The target is a HIT domain-containing protein from the Microgenomates group, possibly a single domain of it, with the sequence: MSDENPLVDPRYAKSPNYAAALEASSRKNVCPLCTLEWHTNPILKEQDDWLITRTTQPYKDIQGHDAEHHFLLIPRRHIEQLTELVVVDWVALTSLIKWSLTEFSIPGGGIAMRFGPTSYTGATVKHLHIHLIVPNTENGQAVPINFPFG

The starting design is an 86-residue minibinder with the sequence: GLKLKKFIKVNSNKDRVFYLLKFKDDDGEKYEVEITLARVDGENLIRIIVKDKSKSELLEEIDRNISDEEVKEIKEKMDKLKKKLQ

Computed backbone of the complex, before any changes:
């Protein structure tokens, strides 16, 4: 029990349905990001060991609307620590980010990553992934999106 | 009437294509349609998600197998829609 290190942490899930899905994955000890359901998450592009997809759980802005875009950049290999990233990973990430900004005509947004134990970050999945989030605009100004660490 | 405002097509690999369509109605209400077509183990799969972006509501979700003929028809319809935006 104390030595259990689950791949999924539902304590930080933002909805009951998501929490239930995470609990099912945790009980089976299955990482949801190692084998993405291809038809529920559109894998938009791959570069080396990385893929970019759209999340099924987009963050909401302070008005309660889903982000204009919320991408995840995910390595196919299962890594959990930031220190497992090497130079070729950052080259792949650079390529995918540039591609997404061009392909989706994104003038600006935020990039964030939680790493390490989920108790320190509030991440729901240990498999390392990077968020690229584009807020809605209203009268030429971004409507804020909160991204919590913890 | 719905007006198509943006059309994005992504060929993710030889077996997967993704479409993102953005619409606006006469009242300014914004809608989004995401379509994923994929070929997995000889089967064609489609996922369609329709959202009211202005209300942050899921309006429709379709997830099913389709025939080769249906894939061809969908791709032709998407090509026609893209031409209307140009």
């Amino acid at each position: 029990m104390s030595d259990e290190n689950p791949l999924v942490d539902p304590r930080y899930a933002k909805s009951p349905n998501y929490a239930a899905a995470l609990e099912a994955s945790s009980r089976k000890n299955v990482c949801p990001l190692c084998t993405l359901e291809w038809h529920t998450n559109p894998i938009l592009k791959e570069q080396d060991d990385w893929l970019i997809t759209r999340t099924t759980q987009p963050y909401k802005d302070i008005q309660g609307h889903d982000a204009e875009h919320h991408f995840l950049l995910i390595p196919r290999r299962h890594i959990e620590q930031l220190t497992e990233l090497v130079v070729v990973d950052w080259v792949a990430l650079t390529s995918l980010i540039k591609w997404s900004l061009t392909e989706f005509s994104i003038p600006g947004g935020g990039i964030a990553m939680r790493f390490g134990p989920t108790s320190y970050t509030g991440a729901t999945v240990k498999h390392l992934h990077i968020h690229l989030i584009v807020p809605n605009t209203e009268n030429g100004q971004a409507v804020p999106i909160n991204f919590p660490f913890g | 009437g719905l007006k198509l405002k943006k059309f994005i097509k992504v060929n993710s690999n030889k077996d997967r294509v993704f479409y993102l369509l953005k619409f606006k109605d006469d009242d300014g209400e914004k809608y989004e349609v995401e379509i994923t077509l994929a070929r997995v183990d000889g089967e064609n799969l489609i996922r369609i998600i329709v959202k009211d972006k202005s209300k942050s509501e899921l309006l429709e979700e379709i997830d099913r197998n389709i025939s080769d003929e249906e894939v061809k028809e969908i791709k032709e319809k998407m090509d026609k829609l893209k031409k209307k935006l140009q």

The site comprises a target loop running from W38 to I43, a hydrophobic patch formed by target L44, W99 and F104, and a more polar region that includes target R54, T56, K60 and H65 to E68. The binder meets it mainly with β-strands. Binder I8, V10, F18 and L20 cover the hydrophobic patch, binder E32 and E34 form salt bridges with target R54, and binder R16, A38, L45 and R47 lie against the target W38 loop.

All structures and effects on binding are computed, not measured, and may be mistaken. Each candidate is made by mutating the parent, the best binder design up to that point.

L45->I + R47->Y gives a large predicted loss. In the parent, these strand 4 residues both hold the same target loop: L45 rests on target W38, while R47 lies against target H39 and T40 and hydrogen-bonds to the H39 backbone. The candidate cannot be placed reliably on the target. A rigid tyrosine may fail to match the reach of arginine, but the two mutations are not separated.

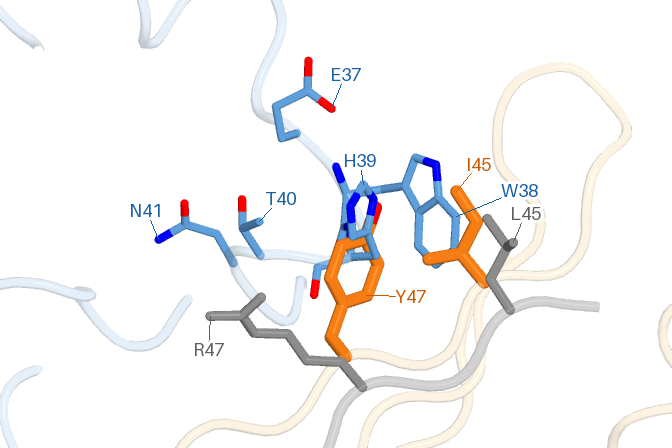
R47->Y + L45->I is overlaid on the parent pose near target W38, H39 and T40, with old side chains gray, new ones orange and target residues blue. These views use one predicted model apiece and draw its polar contacts as dashes; the text follows the consensus of the predictions, so the two can differ.

L20->F + A38->L + R47->Y is expected to reduce affinity sharply. The parent's L20 contacts target F104, A38 contacts target W38, and R47 engages target H39 and T40. No dependable binding mode emerges for the candidate. Added bulk could crowd these surfaces, although R47->Y, shared with the previous candidate, could also be responsible.

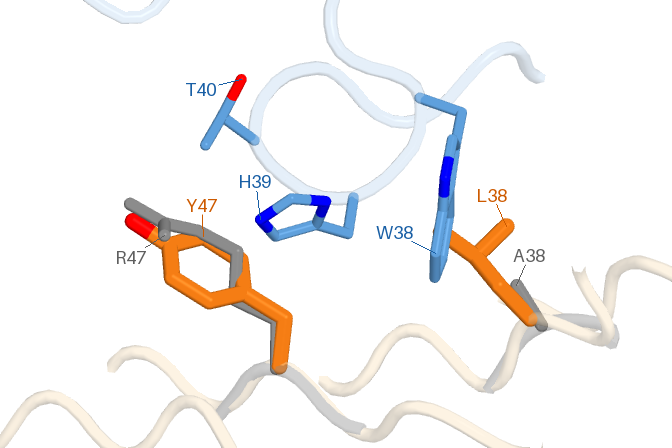
R47->Y + A38->L is overlaid on the parent pose beside target W38, H39 and T40.

R16->F leaves predicted affinity about the same, and the parent is kept. On strand 2, arginine lies against target W38 and I43, whereas phenylalanine contacts target P42, I43 and L44. Nearby, binder S12 loses its hydrogen bond to target I43 and its packing with target L44, so the new hydrophobic contacts may simply offset those given up.

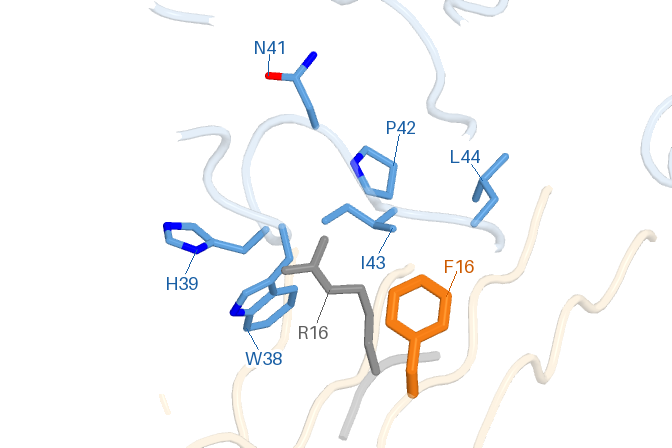
R16->F is shown with target W38, P42, I43 and L44.

L20->Q brings a large predicted loss. The strand 2 leucine sits against the ring of target F104, and with glutamine there the complex has no well-defined arrangement. Because the mutation is made alone, it suggests that this position needs a nonpolar side chain: an amide is costly to bury without hydrogen-bonding partners.

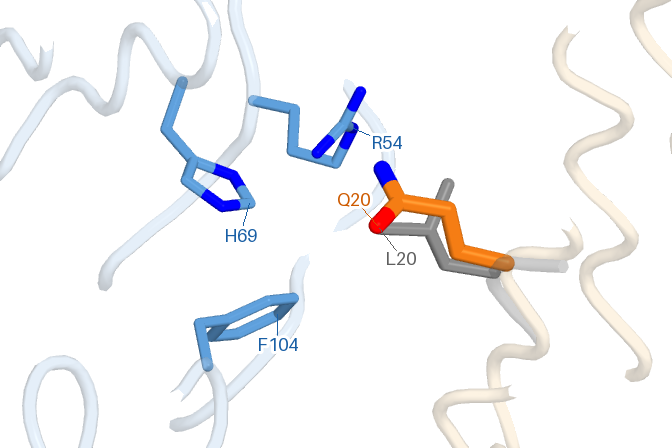
L20->Q is shown with target R54, H69 and F104.

F18->A + A38->Y + R47->F is expected to reduce affinity greatly. In the parent, F18 is central, touching target P42, L44, R54 and F104, while A38 and R47 face target W38 to T40. The candidate's position is too uncertain to assign new contacts. Alanine plausibly leaves a cavity and the added rings may crowd the loop, but their shares of the loss are unknown.

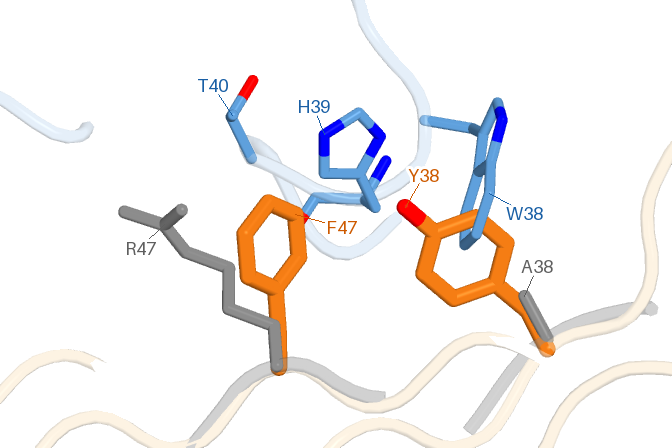
R47->F + A38->Y is superimposed on the parent pose near target W38, H39 and T40.

For S12->W + E34->Q, the predicted loss is large. The parent's loop residue S12 hydrogen-bonds to the backbone of target I43 and L44, and E34 on strand 3 pairs with target R54. No credible complex is obtained. Tryptophan may be too large to sit so near the target backbone, and neutral glutamine cannot keep the salt bridge; either could contribute.

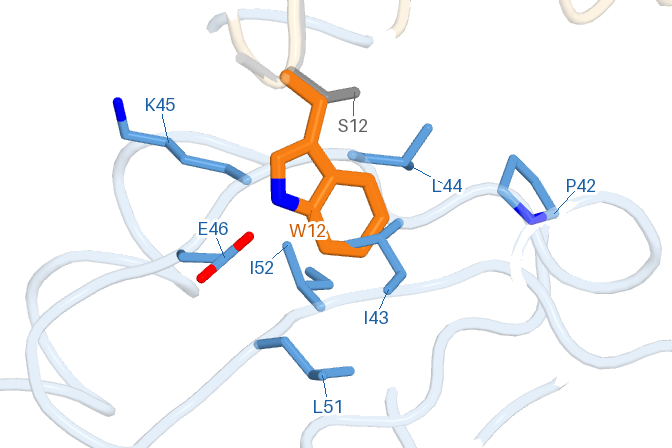
S12->W is superimposed on the parent pose beside target I43, L44 and K45.

S12->P is roughly neutral for predicted affinity and is not retained. Proline replaces the serine's hydrogen bonds with packing against target I43 and L44. Binder V10, L20 and K22 add contacts with target E103, R54 and E68, respectively, while binder R16 leaves target I43. The serine hydroxyl therefore appears dispensable when a compact nonpolar residue takes its place.

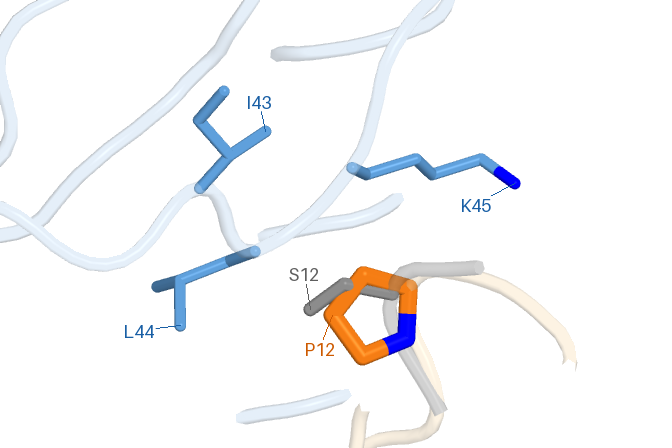
S12->P is shown with target I43, L44 and K45.

K51->R is expected to enhance affinity, and this candidate becomes the parent. The strand 4 lysine only grazes target P58 and D66, whereas arginine hydrogen-bonds to the backbone of target T56. Its guanidinium group keeps the positive charge while adding reach and hydrogen-bond donors, which probably suits an exposed backbone carbonyl. Elsewhere, binder K22 gains a hydrogen bond to target E68 and binder L20 and R47 add packing, while binder K6, S12 and S56 give up hydrogen bonds to the target backbone.

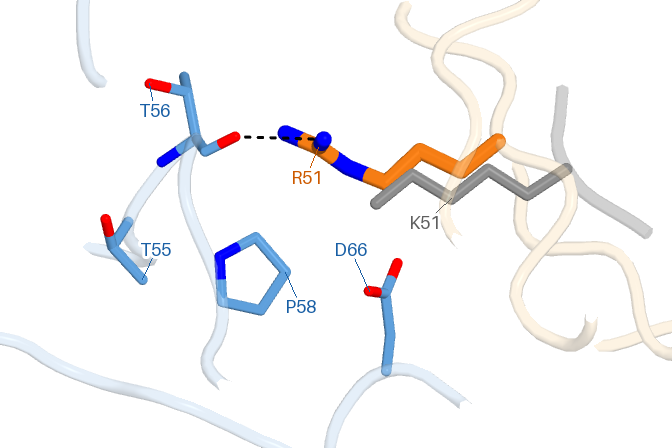
K51->R is shown with target T56, P58 and D66.

L20->Q + E32->R + I46->Y produces a large predicted loss. In the parent, L20 contacts target R54 and F104, E32 forms a salt bridge with target R54, and I46 just brushes target W38. The candidate has no reliable placement. L20->Q was already damaging alone, and arginine at position 32 may add repulsion from target R54, so little can be inferred about I46->Y.

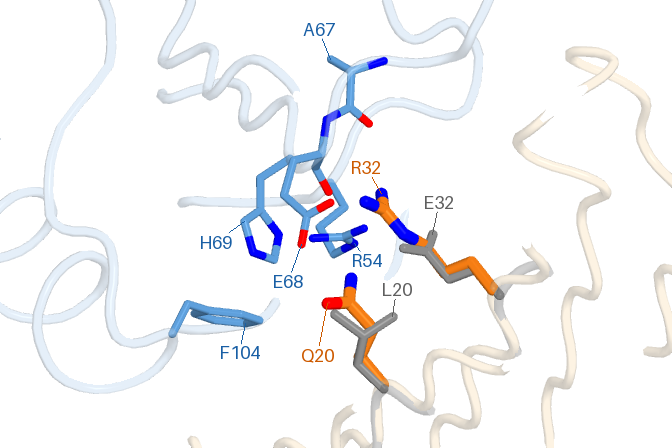
E32->R + L20->Q is overlaid on the parent pose near target R54, E68 and F104.

S54->T yields a predicted gain and is carried forward. In this binder loop, serine makes a backbone hydrogen bond to target H65, while threonine packs against that histidine instead. The extra methyl group may offer the ring a better surface. The gain comes despite lost packing between binder S12 and target L44, and between binder R47 and target H39.

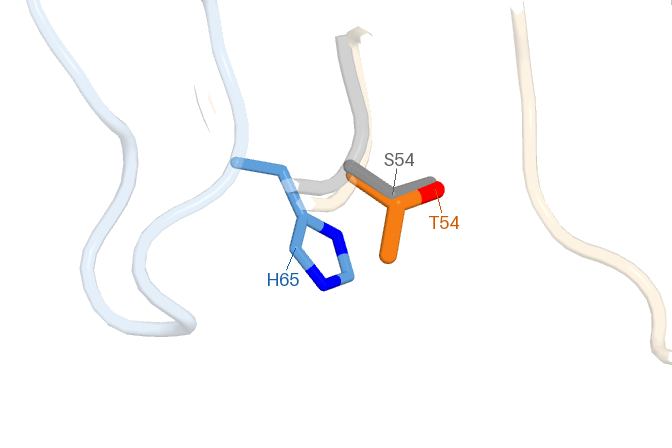
S54->T is shown beside target H65.

R47->S is expected to reduce affinity substantially. The parent's arginine spans target W38, T40 and P42 and hydrogen-bonds to the backbone of target H39 and T40; serine makes no persistent contact. New hydrogen bonds from binder T54 and S56 to target G64, H65 and D66 do not compensate. The likely cost is that position 47 no longer engages the target loop at all.

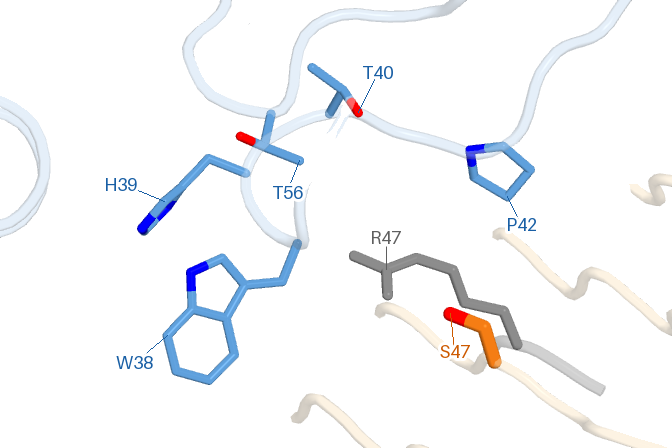
R47->S is shown with target W38, H39, T40 and P42.

With T36->N + L45->K there is a predicted gain, and both mutations enter the parent. On strand 3, threonine contacts target W38 and P42, of which asparagine keeps only P42. The lysine has no stable contact to replace that of leucine with target W38. Binder S12 regains its hydrogen bond to target I43 and binder F18 gains packing on target P42, but binder R47 loses part of its hold on the loop. These contacts do not readily explain the gain.

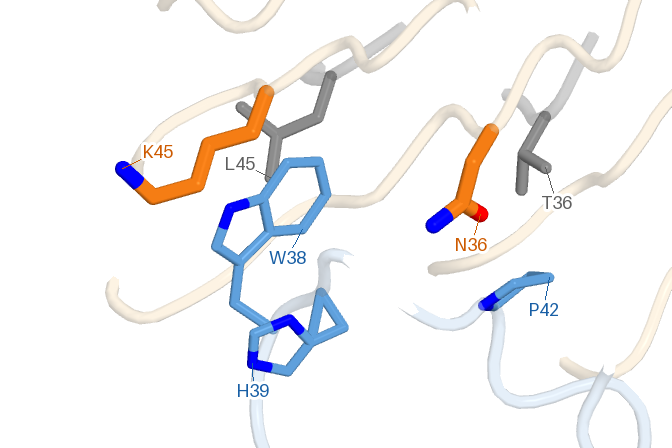
T36->N + L45->K is shown with target W38, H39 and P42.

S12->P + D27->K + R47->A + S56->G is expected to enhance affinity, and the whole set is retained. P12 keeps the serine's packing on target L44 without its hydrogen bond to target I43, and position 27 has no lasting target contact before or after. R47, which in this parent touches only target T40, gives way to an alanine that contacts target W38 and T40. G56 trades the serine's hydrogen bond to target D66 and packing on target K60 for a backbone hydrogen bond to K60, and binder D63 now engages target W38.

Unlike serine, alanine at position 47 stays in contact with the loop, which may explain why it is tolerated. The parents differ, however, and no single mutation can be credited.

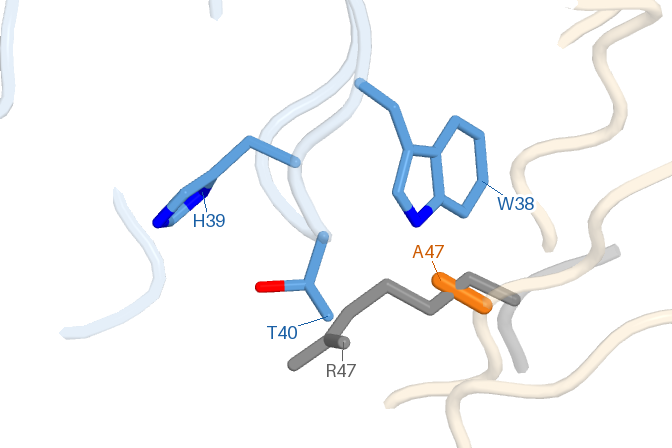
R47->A is shown with target W38, H39 and T40.

R16->A + E34->R + N36->K + T54->S results in a large predicted loss. In the parent, R16 and N36 hydrogen-bond to the backbone of target E37 and H39, respectively, E34 pairs with target R54, and T54 rests on target H65. The candidate cannot be positioned with confidence. Reversing the charge opposite target R54 is a plausible cause, although the other mutations also disturb contacts and one undoes an earlier gain.

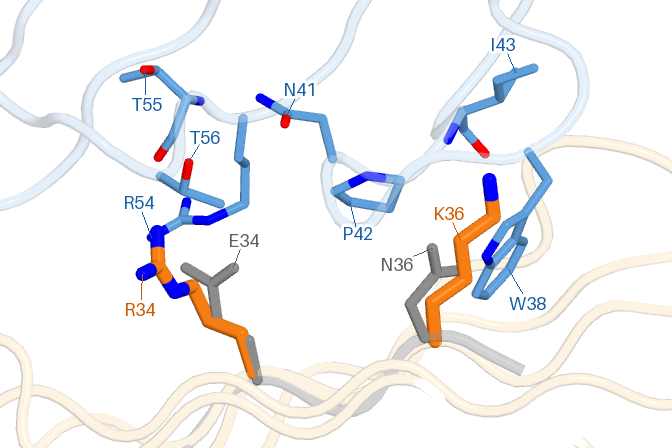
N36->K + E34->R is overlaid on the parent pose near target W38, P42 and R54.

I8->M is expected to reduce affinity markedly. On strand 1, both isoleucine and methionine contact target F104. Farther away, binder R16 and N36 lose their hydrogen bonds to the target backbone, binder A47 shifts from target T40 to H39, and binder D63 also gains contact with target H39. The local contact does not explain the loss; the longer, more flexible methionine may change how the sheet sits.

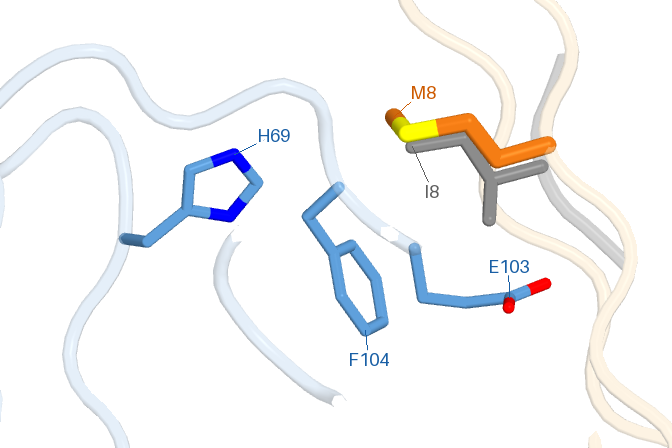
I8->M is shown with target H69, E103 and F104.

N36->S gives a predicted loss, so the parent stands. Asparagine contacts target W38 and P42 and hydrogen-bonds to the backbone of target H39, while serine retains only the P42 contact. Binder V10, R16 and A47 also lose contacts. Serine is probably too short to reach across the loop as the amide does.

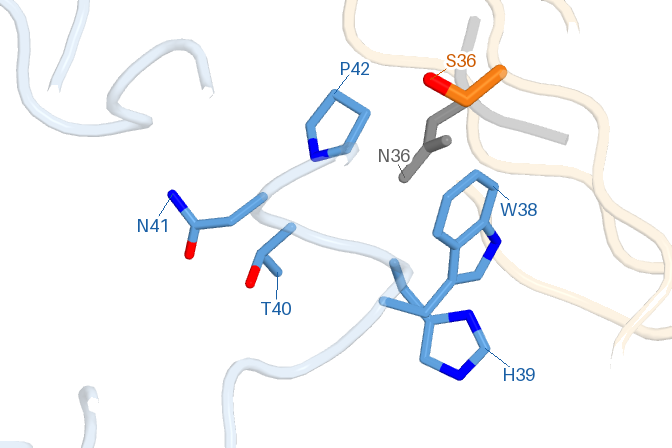
N36->S is shown with target W38, H39 and P42.

N11->E + A38->V + K83->E brings a predicted gain and is adopted. Neither loop position 11 nor helix position 83 holds a target contact before or after, and valine only skims target W38, against which alanine packed. Binder R16 moves its hydrogen bond from the backbone of target E37 to that of W38. Binder N36 and K45 lose packing on target W38, while binder K45 and D63 engage target H39. This rearrangement or the more negative charge could contribute, but the cause is unresolved.

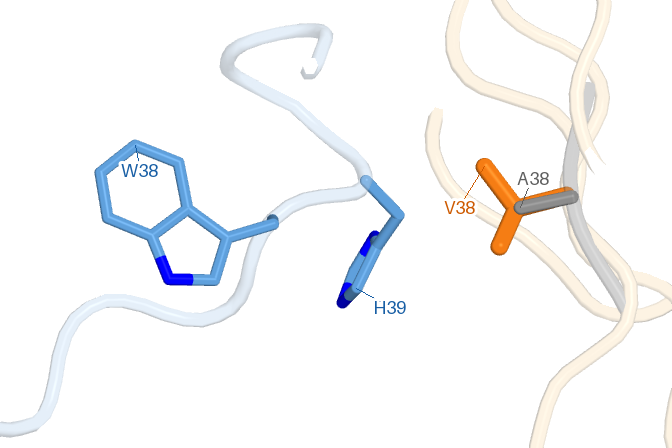
A38->V is shown with target W38 and H39.

This candidate is the best design overall, with a large predicted gain over the start and a confidently modelled interface. It carries N11->E + S12->P + D27->K + T36->N + A38->V + L45->K + R47->A + K51->R + S54->T + S56->G + K83->E.

Its sequence is: GLKLKKFIKVEPNKDRVFYLLKFKDDKGEKYEVEINLVRVDGENKIAIIVRDKTKGELLEEIDRNISDEEVKEIKEKMDKLKEKLQ

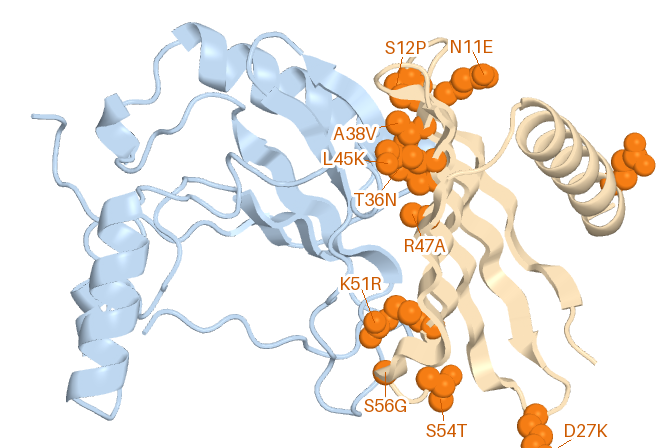
The final complex is shown with the target pale blue, the binder pale orange and side chains that differ from the start as orange spheres.

Against this target, the predictions favor a nonpolar strand face, with binder I8, V10, F18 and L20 covering target P42, L44, W99 and F104. Both polarity and shape appear to matter, since glutamine at 20 and methionine at 8 each cause a large predicted loss alone. Beside this patch, every retained design keeps acidic E32 and E34 opposite target R54, although mutations there are tested only in combination. Along the polar edge, the predictions favor arginine at 51, reaching target T56, P58 and D66, and threonine at 54, near target H65. Binder K22, K53 and G56 add polar contacts with target E68, A67 and K60, respectively.

At the target W38 loop, the favored design uses binder R16 and N36 to hydrogen-bond to the backbone, with binder K45, A47 and D63 around target H39. Position 47 accepts arginine or, in a suitable background, alanine. The predictions argue against serine at 36 or 47 and, less certainly because the evidence comes from combined mutations, against aromatic residues at 47, bulky residues at 12 or 38, removal of the F18 ring, and positive charges at 32 or 34 facing target R54.